Mutating a nanobody against a bacterial cold-shock protein

Target, a bacterial cold-shock protein: MQEGIVKFFNEEKGFGFIVPENGHDDIFVHVSGLISTDIRERDKVTFQTQSGKKGMNAVNVQKINVI

Starting nanobody, numbered sequentially along the chain: DVQLVESGGGLVQAGGSLGLSCAASGTMGRLMGAGWYRQAPGKQREMVATSIDEDETLYADSAKGRFTISRDNAKNTVYLQMNSLKPEDTAVYYCNYVFRTSSGRFVKYWGQGTQVTVSS

Here is the predicted structure of the unmutated complex.
Amino acid sequence: MQEGIVKFFNEEKGFGFIVPENGHDDIFVHVSGLISTDIRERDKVTFQTQSGKKGMNAVNVQKINVI
Amino acid sequence: DVQLVESGGGLVQAGGSLGLSCAASGTMGRLMGAGWYRQAPGKQREMVATSIDEDETLYADSAKGRFTISRDNAKNTVYLQMNSLKPEDTAVYYCNYVFRTSSGRFVKYWGQGTQVTVSS
């Protein structure tokens, strides 16, 4: 389980990227990888990574509650 | 309006197999992805397998080599074949559909869930 910040999410195309907190490369996320209903730029999220044939995907993506 | 019908759950001994199916019906736009998630008591819902845009399939590490997702787009049905089941696979399994509506927005639908119980 990792944390990151949504770089952007294009609702019309159904994908975006997450900037991982650990400083590694941006991670692709498809709308089908979201647990949350939606995400948007600057949301803090938890996620896991899964290799696909087109590269690494973020899955189980959920917004983090901010106090 | 979209209706999801899940089937195939039940009780099975460790080492056994189950096939799940989830048919979607109604007016739903273009199908963009479909998949299976599960939630065990006291745990968060997690991805098991998802099929994205017919050319990308993702599996959780716990499912690789044992589970196979497939789709029949003519029937708007997604399947999960589960082999070599373990007690750790015990959970409520949910299908998930993602459609692109005529307005260009994405909408996610979840099934009601089907219980899978794997006894040791």

All structures and binding changes described here were computed predictions, and none was observed in an experiment.

Trial 1 made G104P/K108E in CDR3 of the starting design, the first template. The variant was predicted to bind far less tightly. Binder Lys108 had donated hydrogen bonds to the backbone of target Val31 and Leu34, while Gly104 only grazed target Glu12. The variant could not be placed reliably on the target. Glutamate cannot donate those bonds and proline restricts the loop, so either mutation could have been responsible.

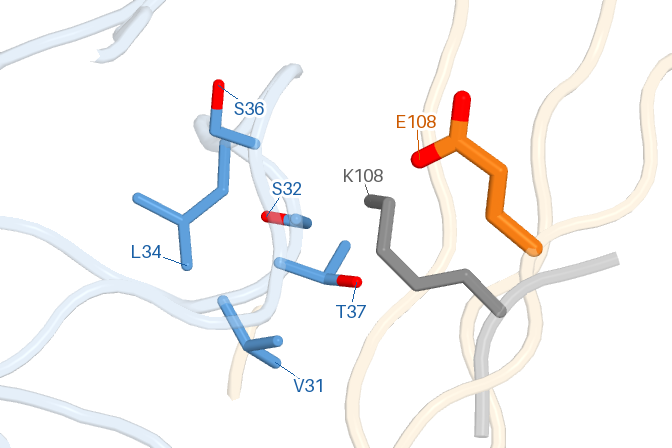
K108E near target Val31, Leu34 and Thr37, with the old side chain gray, the new one orange and target residues blue. Dashes in these pictures mark polar contacts in a single prediction; the discussion ignores those that don't recur across predictions.

Trial 2 introduced R100L/F106L in CDR3, and predicted affinity rose sharply. Binder Leu100 lay against target Glu12, replacing the arginine's hydrogen bond to that backbone. Leu106 kept the phenylalanine's contact with target Val31 but traded Glu12, Lys13 and Gly14 for Phe9 and Glu11. Binder Met32 and Thr50 also gained hydrogen bonds, to target His30 and Ser32 respectively. The smaller side chains may have let the nanobody settle closer, though their contributions could not be separated. This variant became the template.

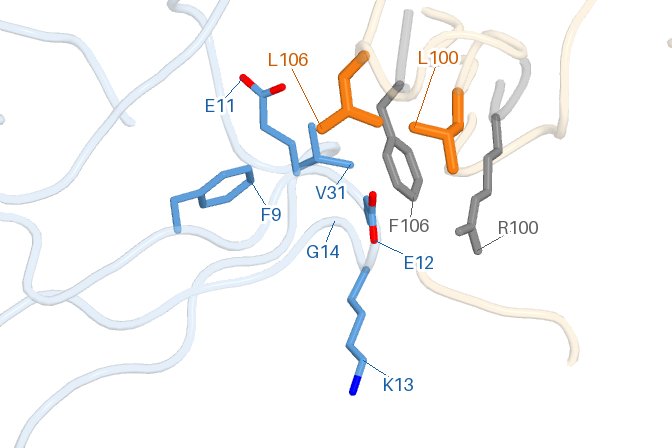
R100L/F106L with target Phe9, Glu11, Glu12 and Val31.

Trial 3 examined D55S/L106V, which diminished modelled binding. In CDR2, Ser55 made a backbone hydrogen bond to target Lys53, which the aspartate had only brushed. Val106 still touched target Val31 but lost Phe9 and Glu11, and the new hydrogen bonds of binder Met32 and Thr50 disappeared. Valine was perhaps too short to span this patch, although removing a negative charge near target lysines may also have mattered.

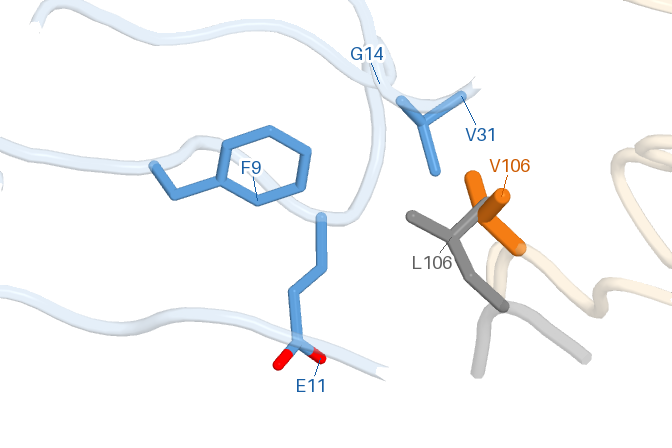
L106V with target Phe9, Glu11 and Val31.

In trial 4, R30F/G33F in CDR1 gave a much weaker predicted association than the template. Binder Phe30 lost the arginine's faint contact with target Glu12. Phe33 pressed against target His30 and Val31, but binder Met32 lost its hold on target Lys13 and His30, and Leu100 left Glu12. A ring in place of glycine probably pushed the neighbouring residues away. The template was kept.

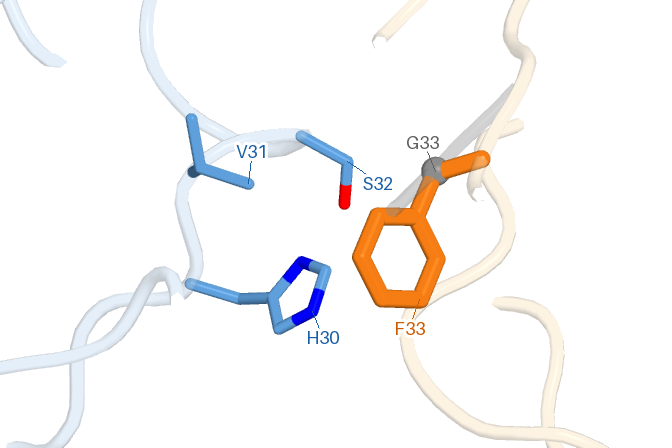
G33F with target His30, Val31 and Ser32.

Trial 5 made L106N alone, and the complex was predicted to be tighter. Binder Asn106 gave up the leucine's contact with target Phe9, kept Val31, and hydrogen-bonded to both the backbone and side chain of Glu11. Binder Arg30 also gained a bond to the target Glu12 backbone. A short amide appeared to suit this polar loop better than a hydrocarbon of similar size. The variant became the template.

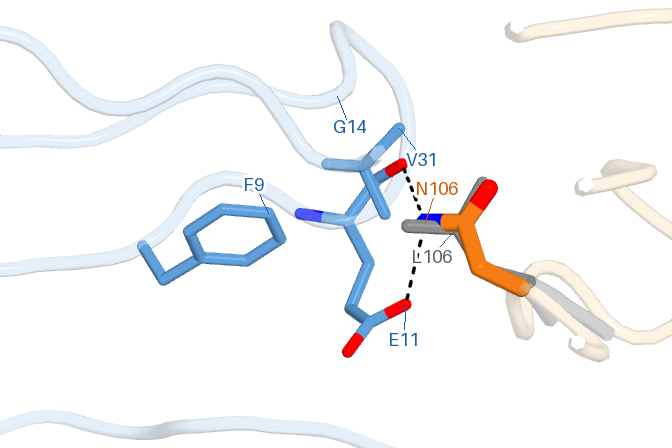
L106N with target Phe9, Glu11 and Val31.

With N96Y/N106Y in CDR3 in trial 6, predicted affinity fell steeply. Binder Asn96 had been at the margin of target Ser32, and Asn106 had anchored the loop to target Glu11. No dependable binding arrangement emerged for the variant. The bulky rings may have crowded the interface, besides removing the amide that held Glu11.

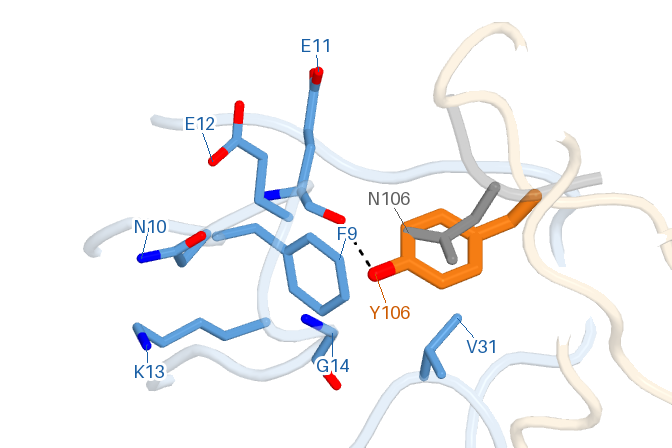
N106Y with target Phe9, Glu11 and Val31.

Trial 7 examined I52P in CDR2, which left modelled binding essentially unaffected. Proline rested against target His30 as isoleucine had, and binder Thr50 exchanged its hydrogen bond to target Ser32 for simple contact. The histidine apparently did not need a particular side-chain shape here. The template kept Ile52.

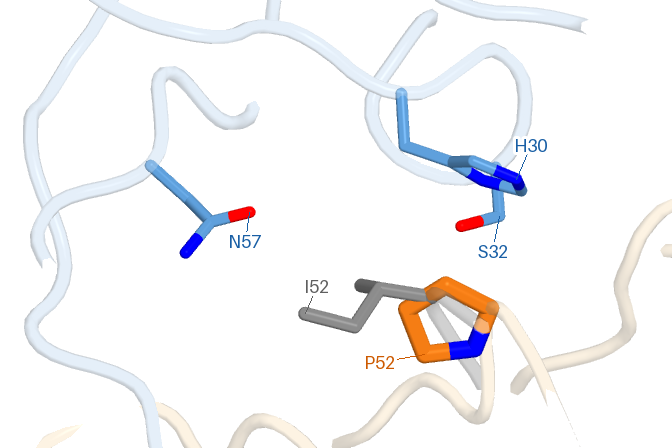
I52P with target His30, Ser32 and Asn57.

In trial 8, the S103G/K108R variant was expected to hold the target about as strongly as the template. CDR3 position 103 had no lasting target contact with either residue. Binder Arg108 preserved the lysine's bonds to the backbone of target Val31 and Leu34 and added Ser36. Either cationic donor seemed to suit these backbone carbonyls, but the extra bond brought no evident gain, and neither mutation was kept.

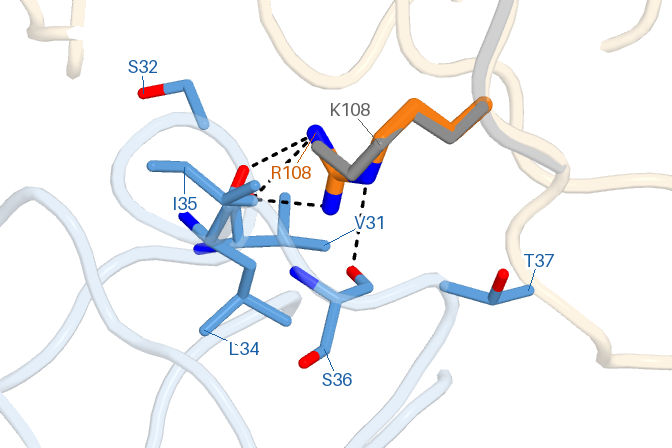
K108R with target Val31, Leu34 and Ser36.

Trial 9 made E56D/L100F, and the complex was predicted to be about as tight as before. In CDR2, the shorter Asp56 lost the glutamate's hydrogen bond to the backbone of target Lys53 and only skimmed Lys54. Binder Phe100 covered target Glu11 as well as Glu12. A small loss and a small gain may have cancelled, or neither mattered much. The template stayed.

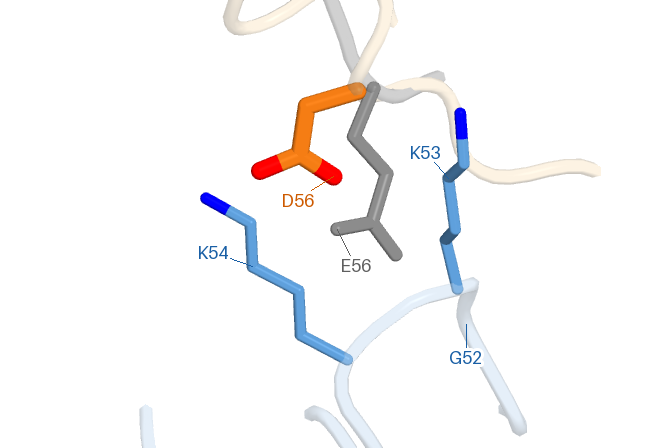
E56D with target Gly52, Lys53 and Lys54.

Once E56A/N106Q was in the sequence in trial 10, computed affinity was lower. Binder Ala56 no longer reached target Lys53. Gln106 still touched target Val31 and bonded to the Glu11 backbone, but lacked the rest of the asparagine's hydrogen bonding. The longer amide probably fitted this loop less well, though the loss at position 56 could have contributed. A new bond from binder Lys64 to the target Ser51 backbone did not compensate.

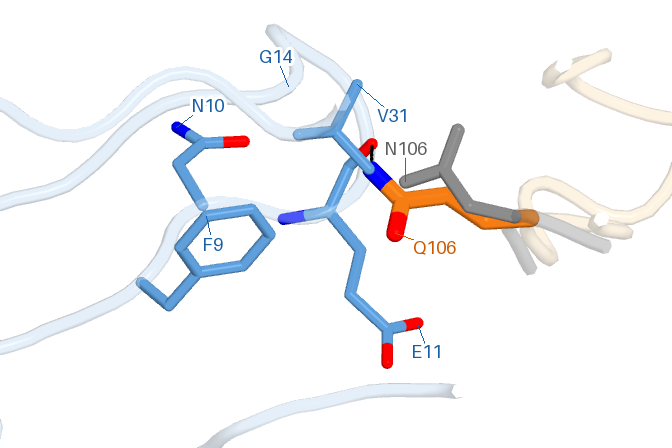
N106Q with target Phe9, Glu11 and Val31.

Trial 11 examined V98G/N106P in CDR3, which greatly diminished predicted binding. Binder Gly98 lost the valine's contact with target Val31. Pro106 also left Val31 and touched Glu11 without hydrogen bonding, proline having neither a backbone NH nor a polar side chain. The pair thus removed both nonpolar and polar anchors, which likely outweighed the contacts gained elsewhere.

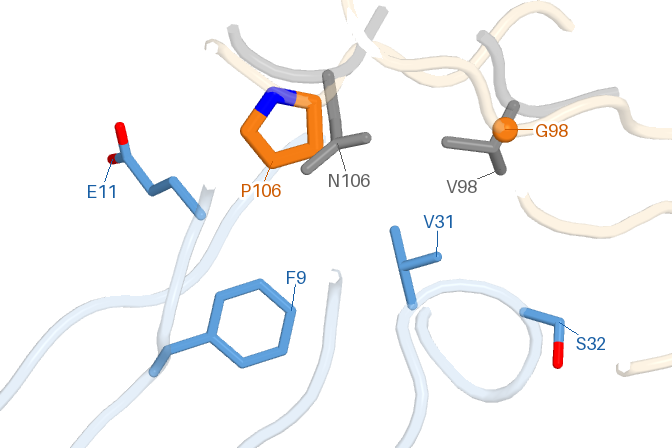
V98G/N106P with target Glu11, Val31 and Ser32.

In trial 12, A34V/I52N gave a stronger modelled association than the template. Binder position 34, in CDR1, made no persistent target contact before or after, and Asn52 lay against target His30 as isoleucine had. The gains appeared further along CDR2: Asp53 hydrogen-bonded to target His30, the Glu54 backbone bonded to target Lys54, and Glu56 met target Gly52. Binder Arg30 and Thr50 lost their hydrogen bonds. The effect was probably indirect, through loop shape, and could not be assigned to either mutation. This variant became the template.

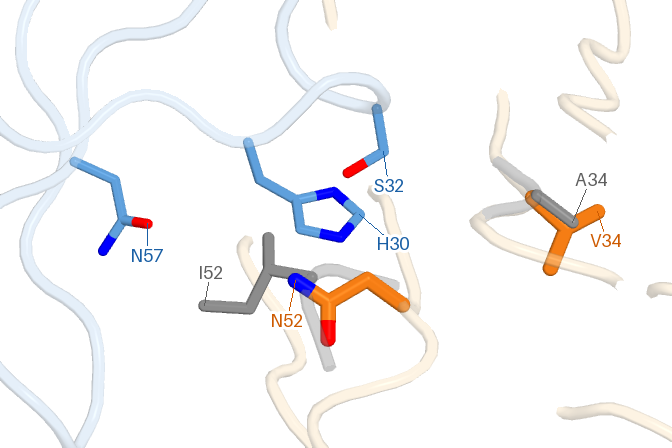
A34V/I52N with target His30, Ser32 and Asn57.

Trial 13 made N52L/Y59M in CDR2, and the variant was predicted to bind about as tightly. Binder Leu52 kept the contact with target His30, and Met59 kept the bond to target Gln50, a backbone interaction that needed no tyrosine ring. Binder residues 53 to 55 lost hydrogen bonds, while Arg30, Met32 and Met47 gained contacts, perhaps balancing them. The template was retained.

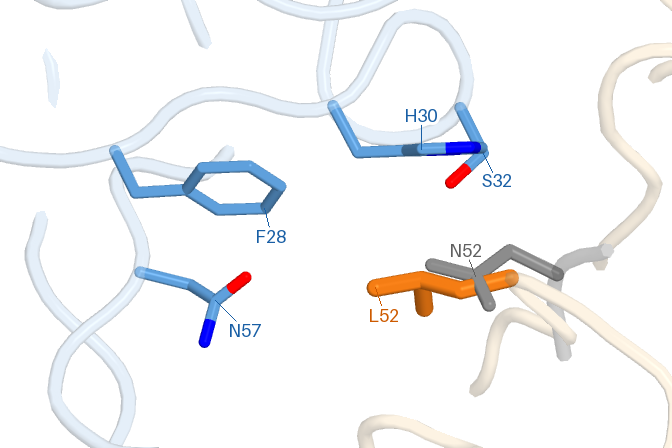
N52L with target Phe28, His30 and Asn57.

With M32Q in CDR1 in trial 14, predicted affinity was about unchanged. The methionine had sat loosely by target residues 12 to 14, His30 and Val31. Glutamine touched Val31 and bonded to the backbone of Glu11 and Glu12, but binder Asn106 lost its bond to the Glu11 side chain and Glu56 its bond to target Lys54. The new bonds seemed merely to replace old ones, and Met32 stayed.

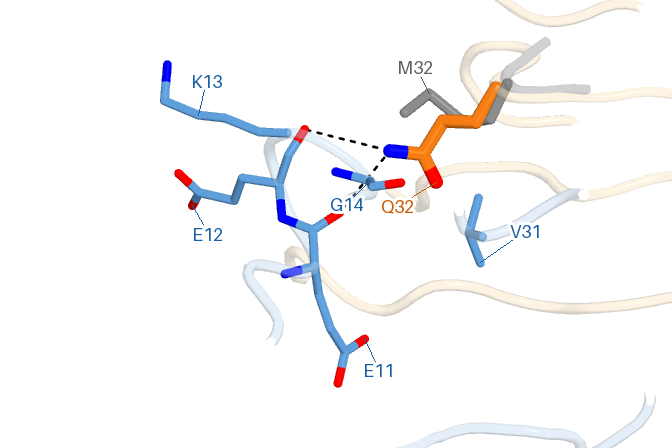
M32Q with target Glu11, Glu12 and Val31.

Trial 15 examined D53S/K108R, which had no clear effect on computed binding. Binder Ser53 lost the aspartate's bond to target His30, and Asp55 lost its salt bridge to target Lys53. Arg108 again added the target Ser36 backbone to Val31 and Leu34. Gains in CDR3 may have offset losses in CDR2. Neither mutation was carried forward.

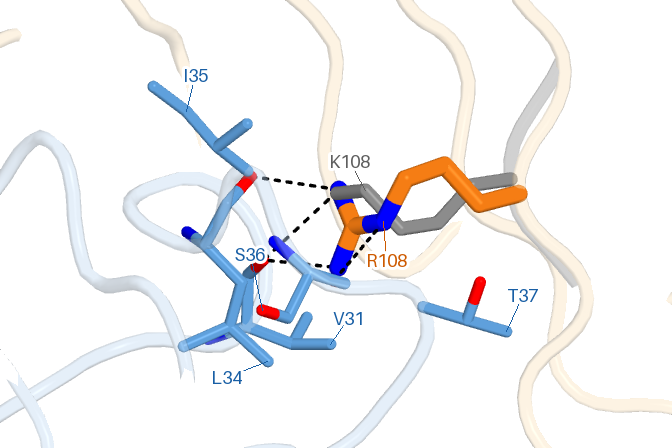
K108R with target Val31, Leu34 and Ser36.

In trial 16, the R30Y/K108H variant had a weaker predicted hold on the target. Binder Tyr30 lost a marginal contact with target Glu12. His108 touched target Val31 and Thr37 but made none of the lysine's backbone bonds, and binder Asn106 lost its bond to the Glu11 side chain. Histidine, shorter and mostly neutral, was probably a poor partner for the carbonyls, though the loss of Arg30 could also have counted.

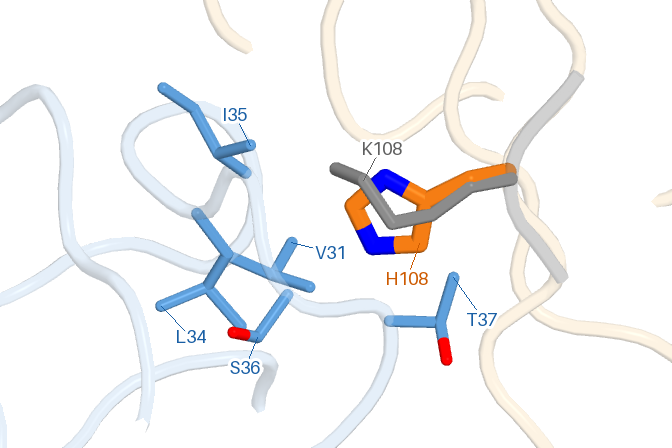
K108H with target Val31, Leu34 and Thr37.

The best design was the template from trial 12, carrying A34V/I52N/R100L/F106N. It had a confidently modelled interface and was predicted to bind far better than the start.

Final sequence: DVQLVESGGGLVQAGGSLGLSCAASGTMGRLMGVGWYRQAPGKQREMVATSNDEDETLYADSAKGRFTISRDNAKNTVYLQMNSLKPEDTAVYYCNYVFLTSSGRNVKYWGQGTQVTVSS

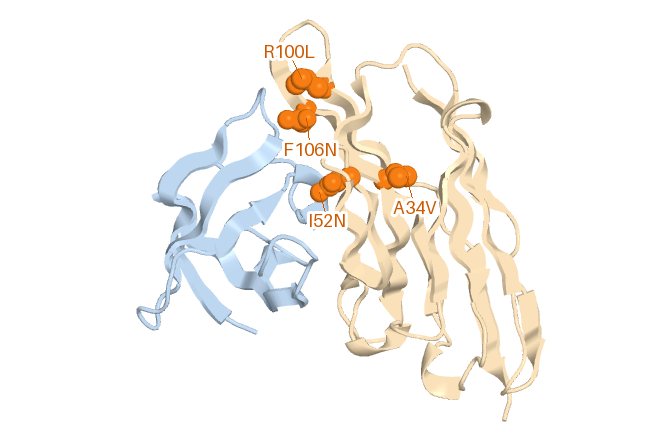
The final complex, with the target pale blue, the binder pale orange and side chains that differ from the start as orange spheres.

For this target, the predictions favored a CDR3 that joined polar anchors to nonpolar contact with target Val31. The clearest preference was asparagine at binder position 106, bonding to target Glu11. Position 108 suited a long cationic donor, lysine or arginine, facing the backbone of target Val31 and Leu34. Binder Val98 covered Val31, and leucine or phenylalanine at 100 lay against target Glu12.

In CDR2, position 52 accepted varied side chains beside target His30, while the acidic stretch from 53 to 56 engaged His30, Lys53 and Lys54, with some tolerance for substitution. Binder Leu58 met target Asn57, and the backbone at 59 bonded to Gln50. In the framework, Tyr37 held target Ser32 and Ile35, Met47 held Val59 and Asn60, and Asp61 held Gln50, although these three were never mutated.

The predictions disfavored variants with glutamate or histidine at binder 108, valine, glutamine, tyrosine or proline at 106, glycine at 98, proline at 104, or aromatic rings at 30, 33 and 96. Each came from a paired mutation, so the individual blame remained uncertain.